The site on this target, a bacterial protein containing a type I restriction enzyme R protein N-terminal domain, is chemically mixed. Leucines and aromatic rings lie among asparagines, lysines and exposed backbone, so a binder has to cover greasy surface while replacing the hydrogen bonds of the water it displaces.

Target: MTNPNIKYPVKIISKNGHKYVFDPIRKKHIKLTPEEKVRQYFIQYLVEKKHYPIGLIGVEQKLPGKGKNFRTDIVIFSNLAKALMIIECKSEKIKITQSVFDQAAKYNMQFKANYLVVTNGINHYACKLNYSDKTYVFLNEIPEYNSINFAE

Starting binder: MKEKILRKLIEEGQFAKAMIIVREEGISEELEKRFKEASKKFPEMSPEEQKELWRNLLREYGFIEEEQ

Co-folded model of the target and the binder:
């Protein structure tokens, strides 16, 4: 039974011994892997708890990077299609070390988003990226959408 | 020329994809300002209000045509 106050419940179905989850952003059923489970519940968390508009979330969206378009995991957009935040999801069994985060930051700076999140569903690490000196600063929590939404 | 795709994306609530197309077609500074002005309130709008905002702005600026 779903909670009637949840706008975007994570919907899991079983078919032929395999589990699938409906992805409301990609509009299709995706095979349920440990990583996909983390992704779908993190999207729900963003929409329900942090007020991210689901219509401004991309999943596996291609963004221009060095040379060619590269697939991202989750992208949070502004109303003007600026990439505000990139989110990398890992399965729950993967620990997010400093090395893991540094590699994610290096890779994701090419997309010119203001924020990076890496999550394994248990721990969420968010930072603000600084492109002038190629550093980043950790945030205490996942920010509300309007705090990352462009105001200047 | 991309009107049919834009209508579908708006009705499906896929606003980021719609804006990508609008920017590819050429967004005016005036329309850009209209979206910036709505940005703070957009997350507080219902899904239908968000779609109505997009329909109205894209119709006003010629990306989709009014039904006869």

Every structure and every effect on binding here is a computational judgment, with nothing measured. The 68-residue helical binder sets its second helix against target G55, L56 and F77, and its third against target P53, L80 and Y145. Each variant mutates the current lead and is compared with it.

We begin with E32K, where the binder's third-helix glutamate rests against target L80. Our calculations indicate that it favors complex formation, and it becomes the current lead. The lysine rests on the same leucine, so the contacts do not explain the gain.

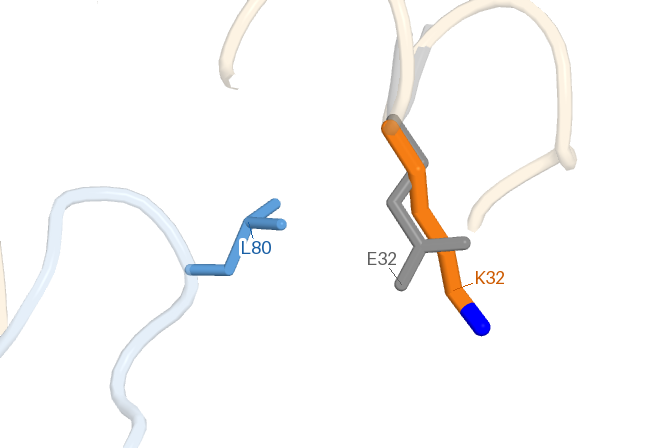
E32K beside target L80, with the old side chain gray, the new one orange and the target blue. These views use one predicted model apiece and draw its polar contacts as dashes; the discussion ignores those that don't recur across predictions.

In Q14E + S39D + P43G, the loop glutamine grazes target I25 and G55, the serine has a backbone hydrogen bond with target N149, and the proline lies against target P53, Y145 and N146. The predicted effect is neutral, and the lead stays. Binder E14 forms a salt bridge with target K27, D39 hydrogen-bonds to target N79, and G43 makes a backbone hydrogen bond to target N146. Lost proline packing may offset these gains.

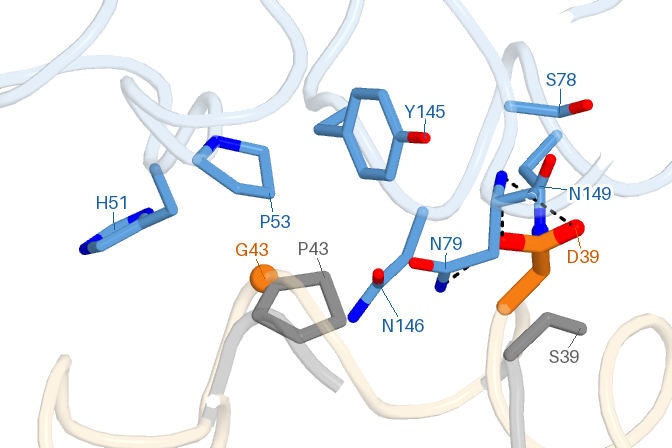
S39D and P43G near target P53, N79, Y145, N146 and N149.

Q14K + I20V + R23K + F35W changes that glutamine, an isoleucine brushing target Q61 and A81, an arginine hydrogen-bonded to target L80's backbone, and a phenylalanine against target N79 and L80. Per the model, binding moves sharply downward. No reliable bound arrangement emerges, so we cannot assign blame, though tryptophan may be too bulky here.

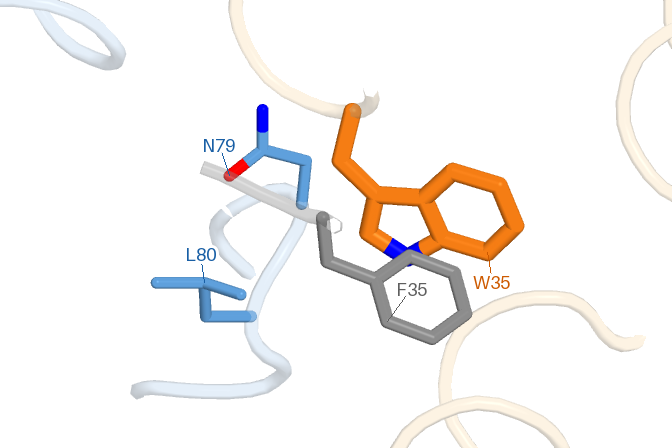
F35W beside target N79 and L80.

R23A removes just the binder arginine that reaches target L80's backbone. Our calculations indicate that this disfavors complex formation. Alanine makes no lasting contact, suggesting that the long hydrogen-bond donor helps hold this target loop.

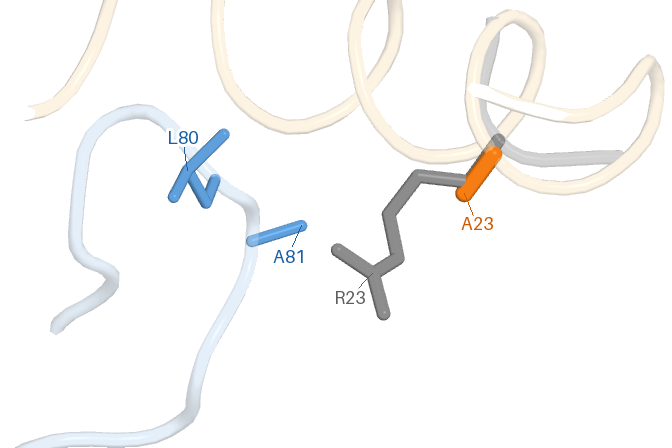
R23A near target L80 and A81.

E12D shortens a first-helix glutamate lying just within reach of target K27. The predicted effect is neutral, and it is not kept. The aspartate shows a backbone hydrogen bond with that lysine, as the starting glutamate did, so side-chain length probably matters little.

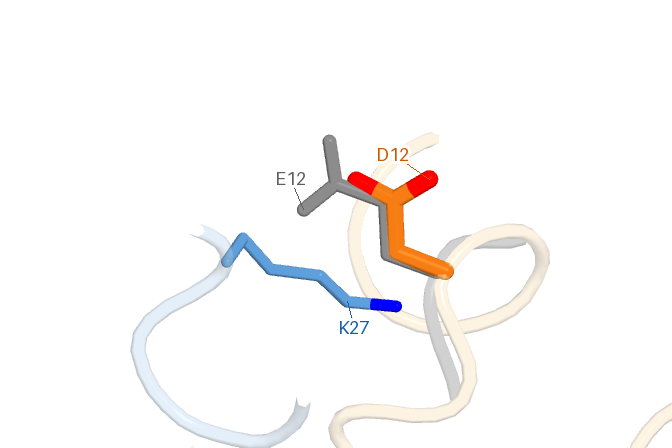
E12D beside target K27.

I20K puts a charge where the binder's isoleucine brushes target Q61 and A81. Per the model, binding moves neither up nor down, leaving the lead unchanged. The lysine only skims target A81, apparently trading one marginal contact for another.

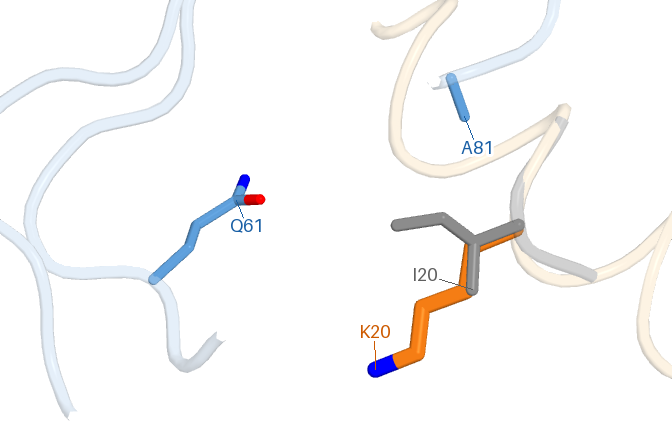
I20K near target Q61 and A81.

I20K + S39D + P47E + W54F combines that mutation with changes to the serine bonded to target N149 and to two fourth-helix residues, a proline without lasting contact and a tryptophan grazing target N79. Our calculations indicate that the set favors complex formation, and all four enter the lead. Binder K20 now hydrogen-bonds to target Q61 and lies along target F77, D39 bonds to target N79, and E47 to target Y8, while F54 still only grazes. Better-satisfied polar groups may explain the gain, but no single mutation can claim it.

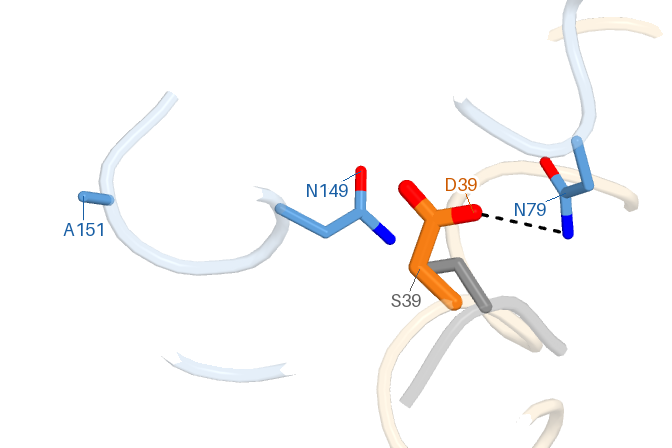
S39D near target N79, N149 and A151.

K32E + D39S + P43S + Y61K replaces the lysine on target L80, the aspartate bonded to target N79, the proline against target P53, Y145 and N146, and a tyrosine off the interface. The predicted effect is strongly detrimental. Binder E32 still meets the leucine, S39 returns to its backbone bond with target N149, S43 keeps the proline's neighbors and hydrogen-bonds to target N146, and K61 finds no partner. Losing the aspartate's bond is a plausible, unisolated cause.

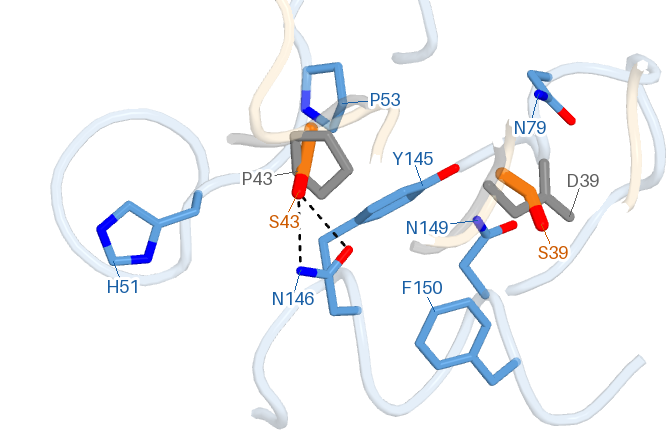
P43S and D39S near target P53, N79, Y145, N146 and N149.

F35N + P43V + Q50I alters the phenylalanine covering target N79 and L80, the same proline, and a glutamine at the edge of target P53. Per the model, binding falls steeply. The complex cannot be placed with confidence. Asparagine would cover the leucine poorly and branched valine might crowd its neighbors, but these are guesses.

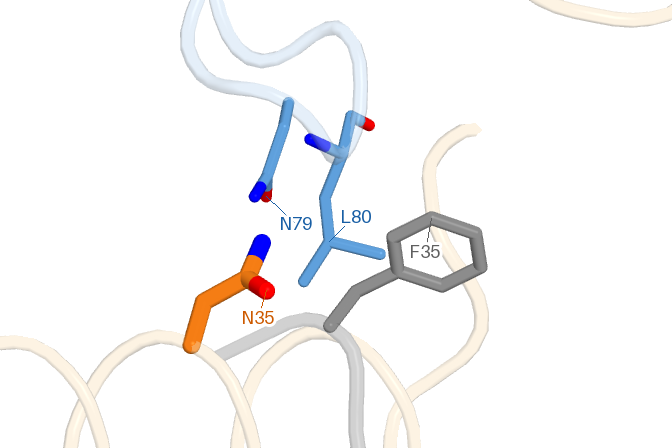
F35N, laid onto the earlier design's pose, beside target N79 and L80.

E25I swaps a second-helix glutamate, which has no lasting target contact, for a hydrophobic residue. Our calculations indicate that it is neutral toward complex formation, and it is dropped. The isoleucine finds no partner either, presumably being too far away.

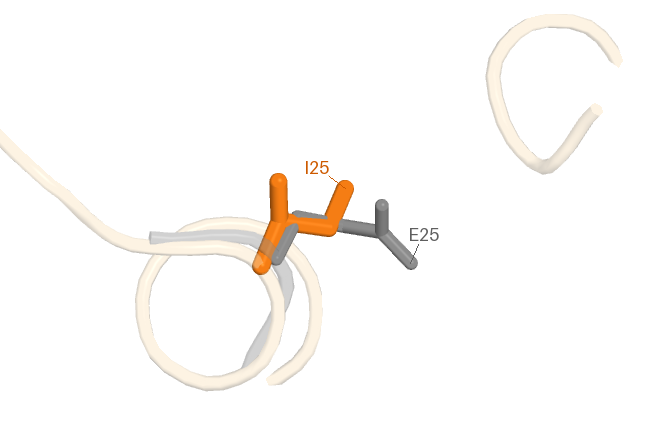
E25I, with no target residue close enough to draw.

M19L + F35Y + A38F + E47D changes the methionine against target L80 and A81, the phenylalanine on target N79 and L80, an alanine grazing that asparagine, and the glutamate bonded to target Y8. The predicted effect is severely detrimental. No dependable docking results. Added bulk near target N79 could be responsible, although the mutations cannot be separated.

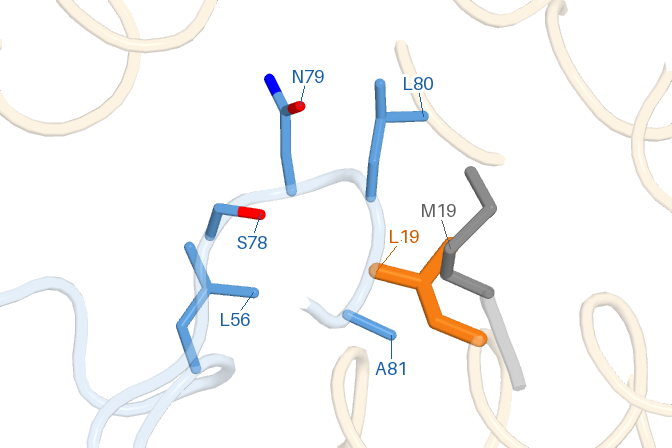
M19L near target L56, N79, L80 and A81.

K36R + D39E + Q50E involves a lysine lying on target L80, the aspartate bonded to target N79, and the glutamine near target P53. Per the model, binding drops a long way. Binder R36 and E50 make only glancing contacts, while E39 hydrogen-bonds to target Y145 and the backbone of N79. Meanwhile binder K40 loses its backbone bond to target N146, and P43 leaves target P53 and Y145. The longer acid may win its contacts by displacing the helix.

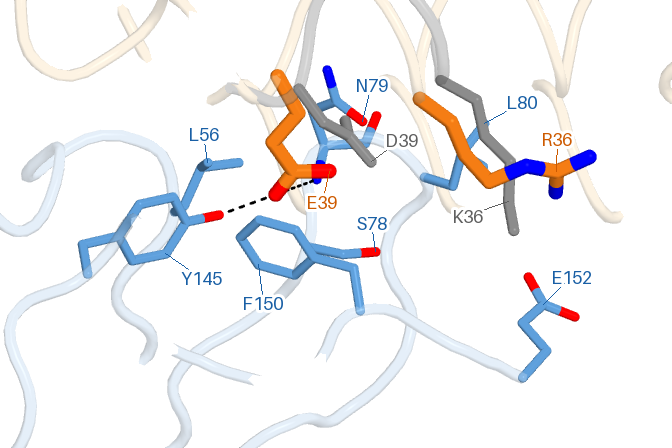
D39E and K36R near target N79, L80, Y145, F150 and E152.

P43R puts a long, charged side chain where the binder's proline meets target P53, Y145 and N146. Our calculations indicate that it strongly disfavors complex formation. The arginine hydrogen-bonds to the backbone of target Y145, N146 and I148, but binder K40 loses its bond to target N146 and F42 comes off target P53. There seems to be too little room for arginine.

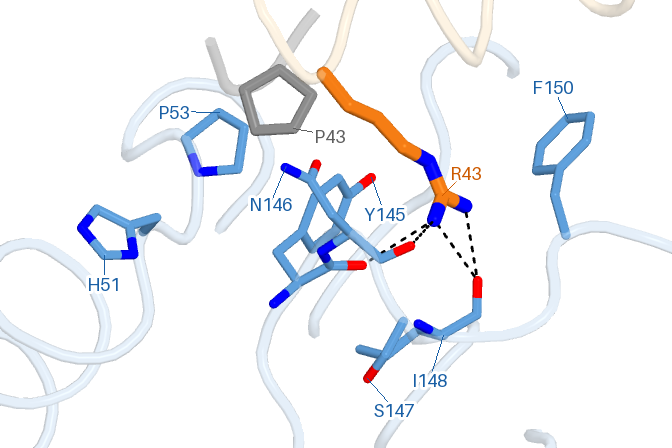
P43R near target P53, Y145, N146 and I148.

E11D + Q14E + P43G changes a glutamate off the interface, the glutamine skimming target I25, K27 and G55, and that proline again. The predicted effect is favorable, and all three join the lead. Binder D11 remains without a partner, E14 forms a salt bridge with target K27, and G43 makes a backbone bond to target N146. Binder D39 gains bonds to target Y145 and the N79 backbone, perhaps because glycine lets the helix settle closer. Q14E and P43G were part of a neutral variant earlier, so the surrounding sequence may matter.

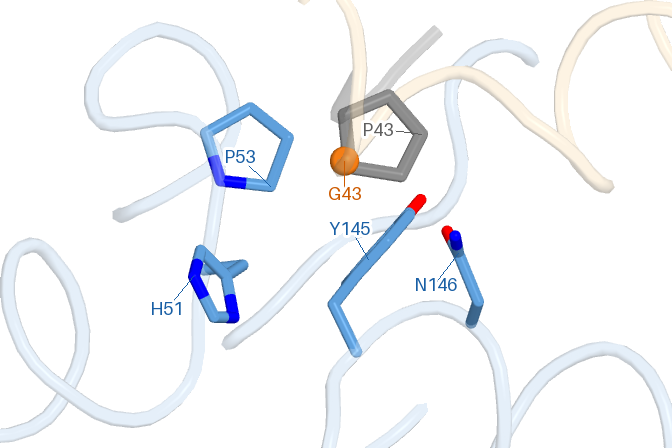
P43G near target H51, P53, Y145 and N146.

K20F replaces the binder lysine that bonds to target Q61 and lies along F77. Per the model, binding holds level, and lysine stays. The ring sits against target F77 and A81, so hydrophobic contact may compensate for the lost hydrogen bond.

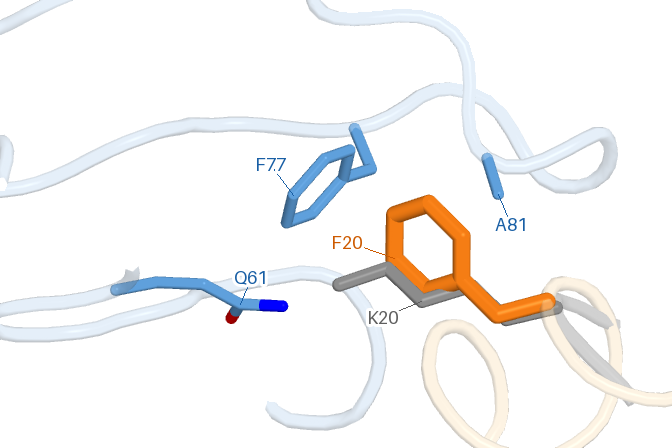
K20F near target Q61, F77 and A81.

K32E restores the original glutamate where the binder's lysine rests on target L80. Our calculations indicate that it is neutral toward complex formation, so the lead stands. The glutamate keeps that contact and adds a salt bridge with target K82. Lysine's early advantage thus appears to depend on the background.

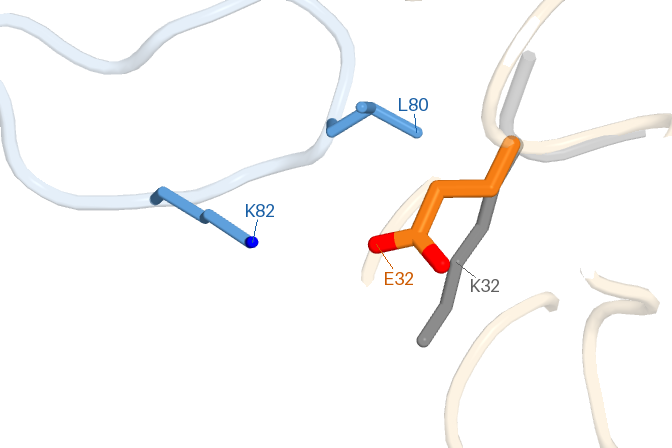
K32E beside target L80 and K82.

The best design carries E11D + Q14E + I20K + E32K + S39D + P43G + P47E + W54F. It has a confidently modelled interface and is predicted to bind far better than the start.

Final binder: MKEKILRKLIDEGEFAKAMKIVREEGISEELKKRFKEADKKFGEMSEEEQKELFRNLLREYGFIEEEQ

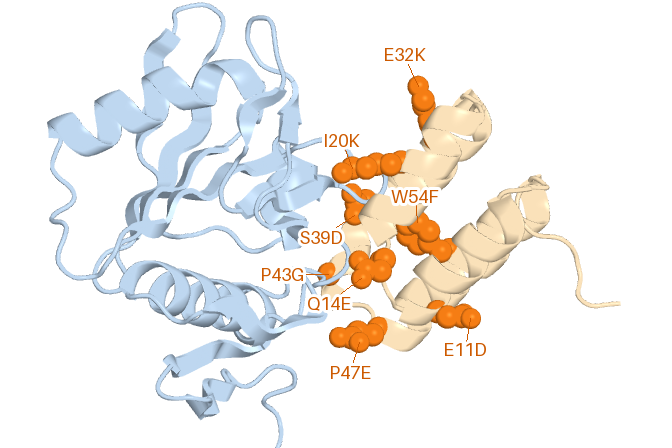
The final complex, target pale blue and binder pale orange, with side chains that differ from the start as orange spheres.

The predictions favor a hydrophobic center with closely fitted polar edges. Binder F15 and A16 make backbone hydrogen bonds with target G55 and, with F42, cover target L56. Binder M19, F35 and the long side chains at 32 and 36 surround target L80. Keeping F35 is prudent, since every variant replacing it scores far worse, though always alongside other mutations. Arginine at 23 is preferred to alanine, even though it ends up near the like charge of target K82.

At the edges, the favored combination has aspartate at 39 for target N79, Y145 and N149, glycine at 43 against target N146, and glutamates at 14 and 47 for target K27 and Y8. Positions 12, 20 and 25 tolerate the replacements tried, and 32 ultimately takes either charge. The predictions argue against arginine at 43 and, less directly, glutamate at 39: both make new hydrogen bonds while the neighboring stretch of helix loses its hold on the target.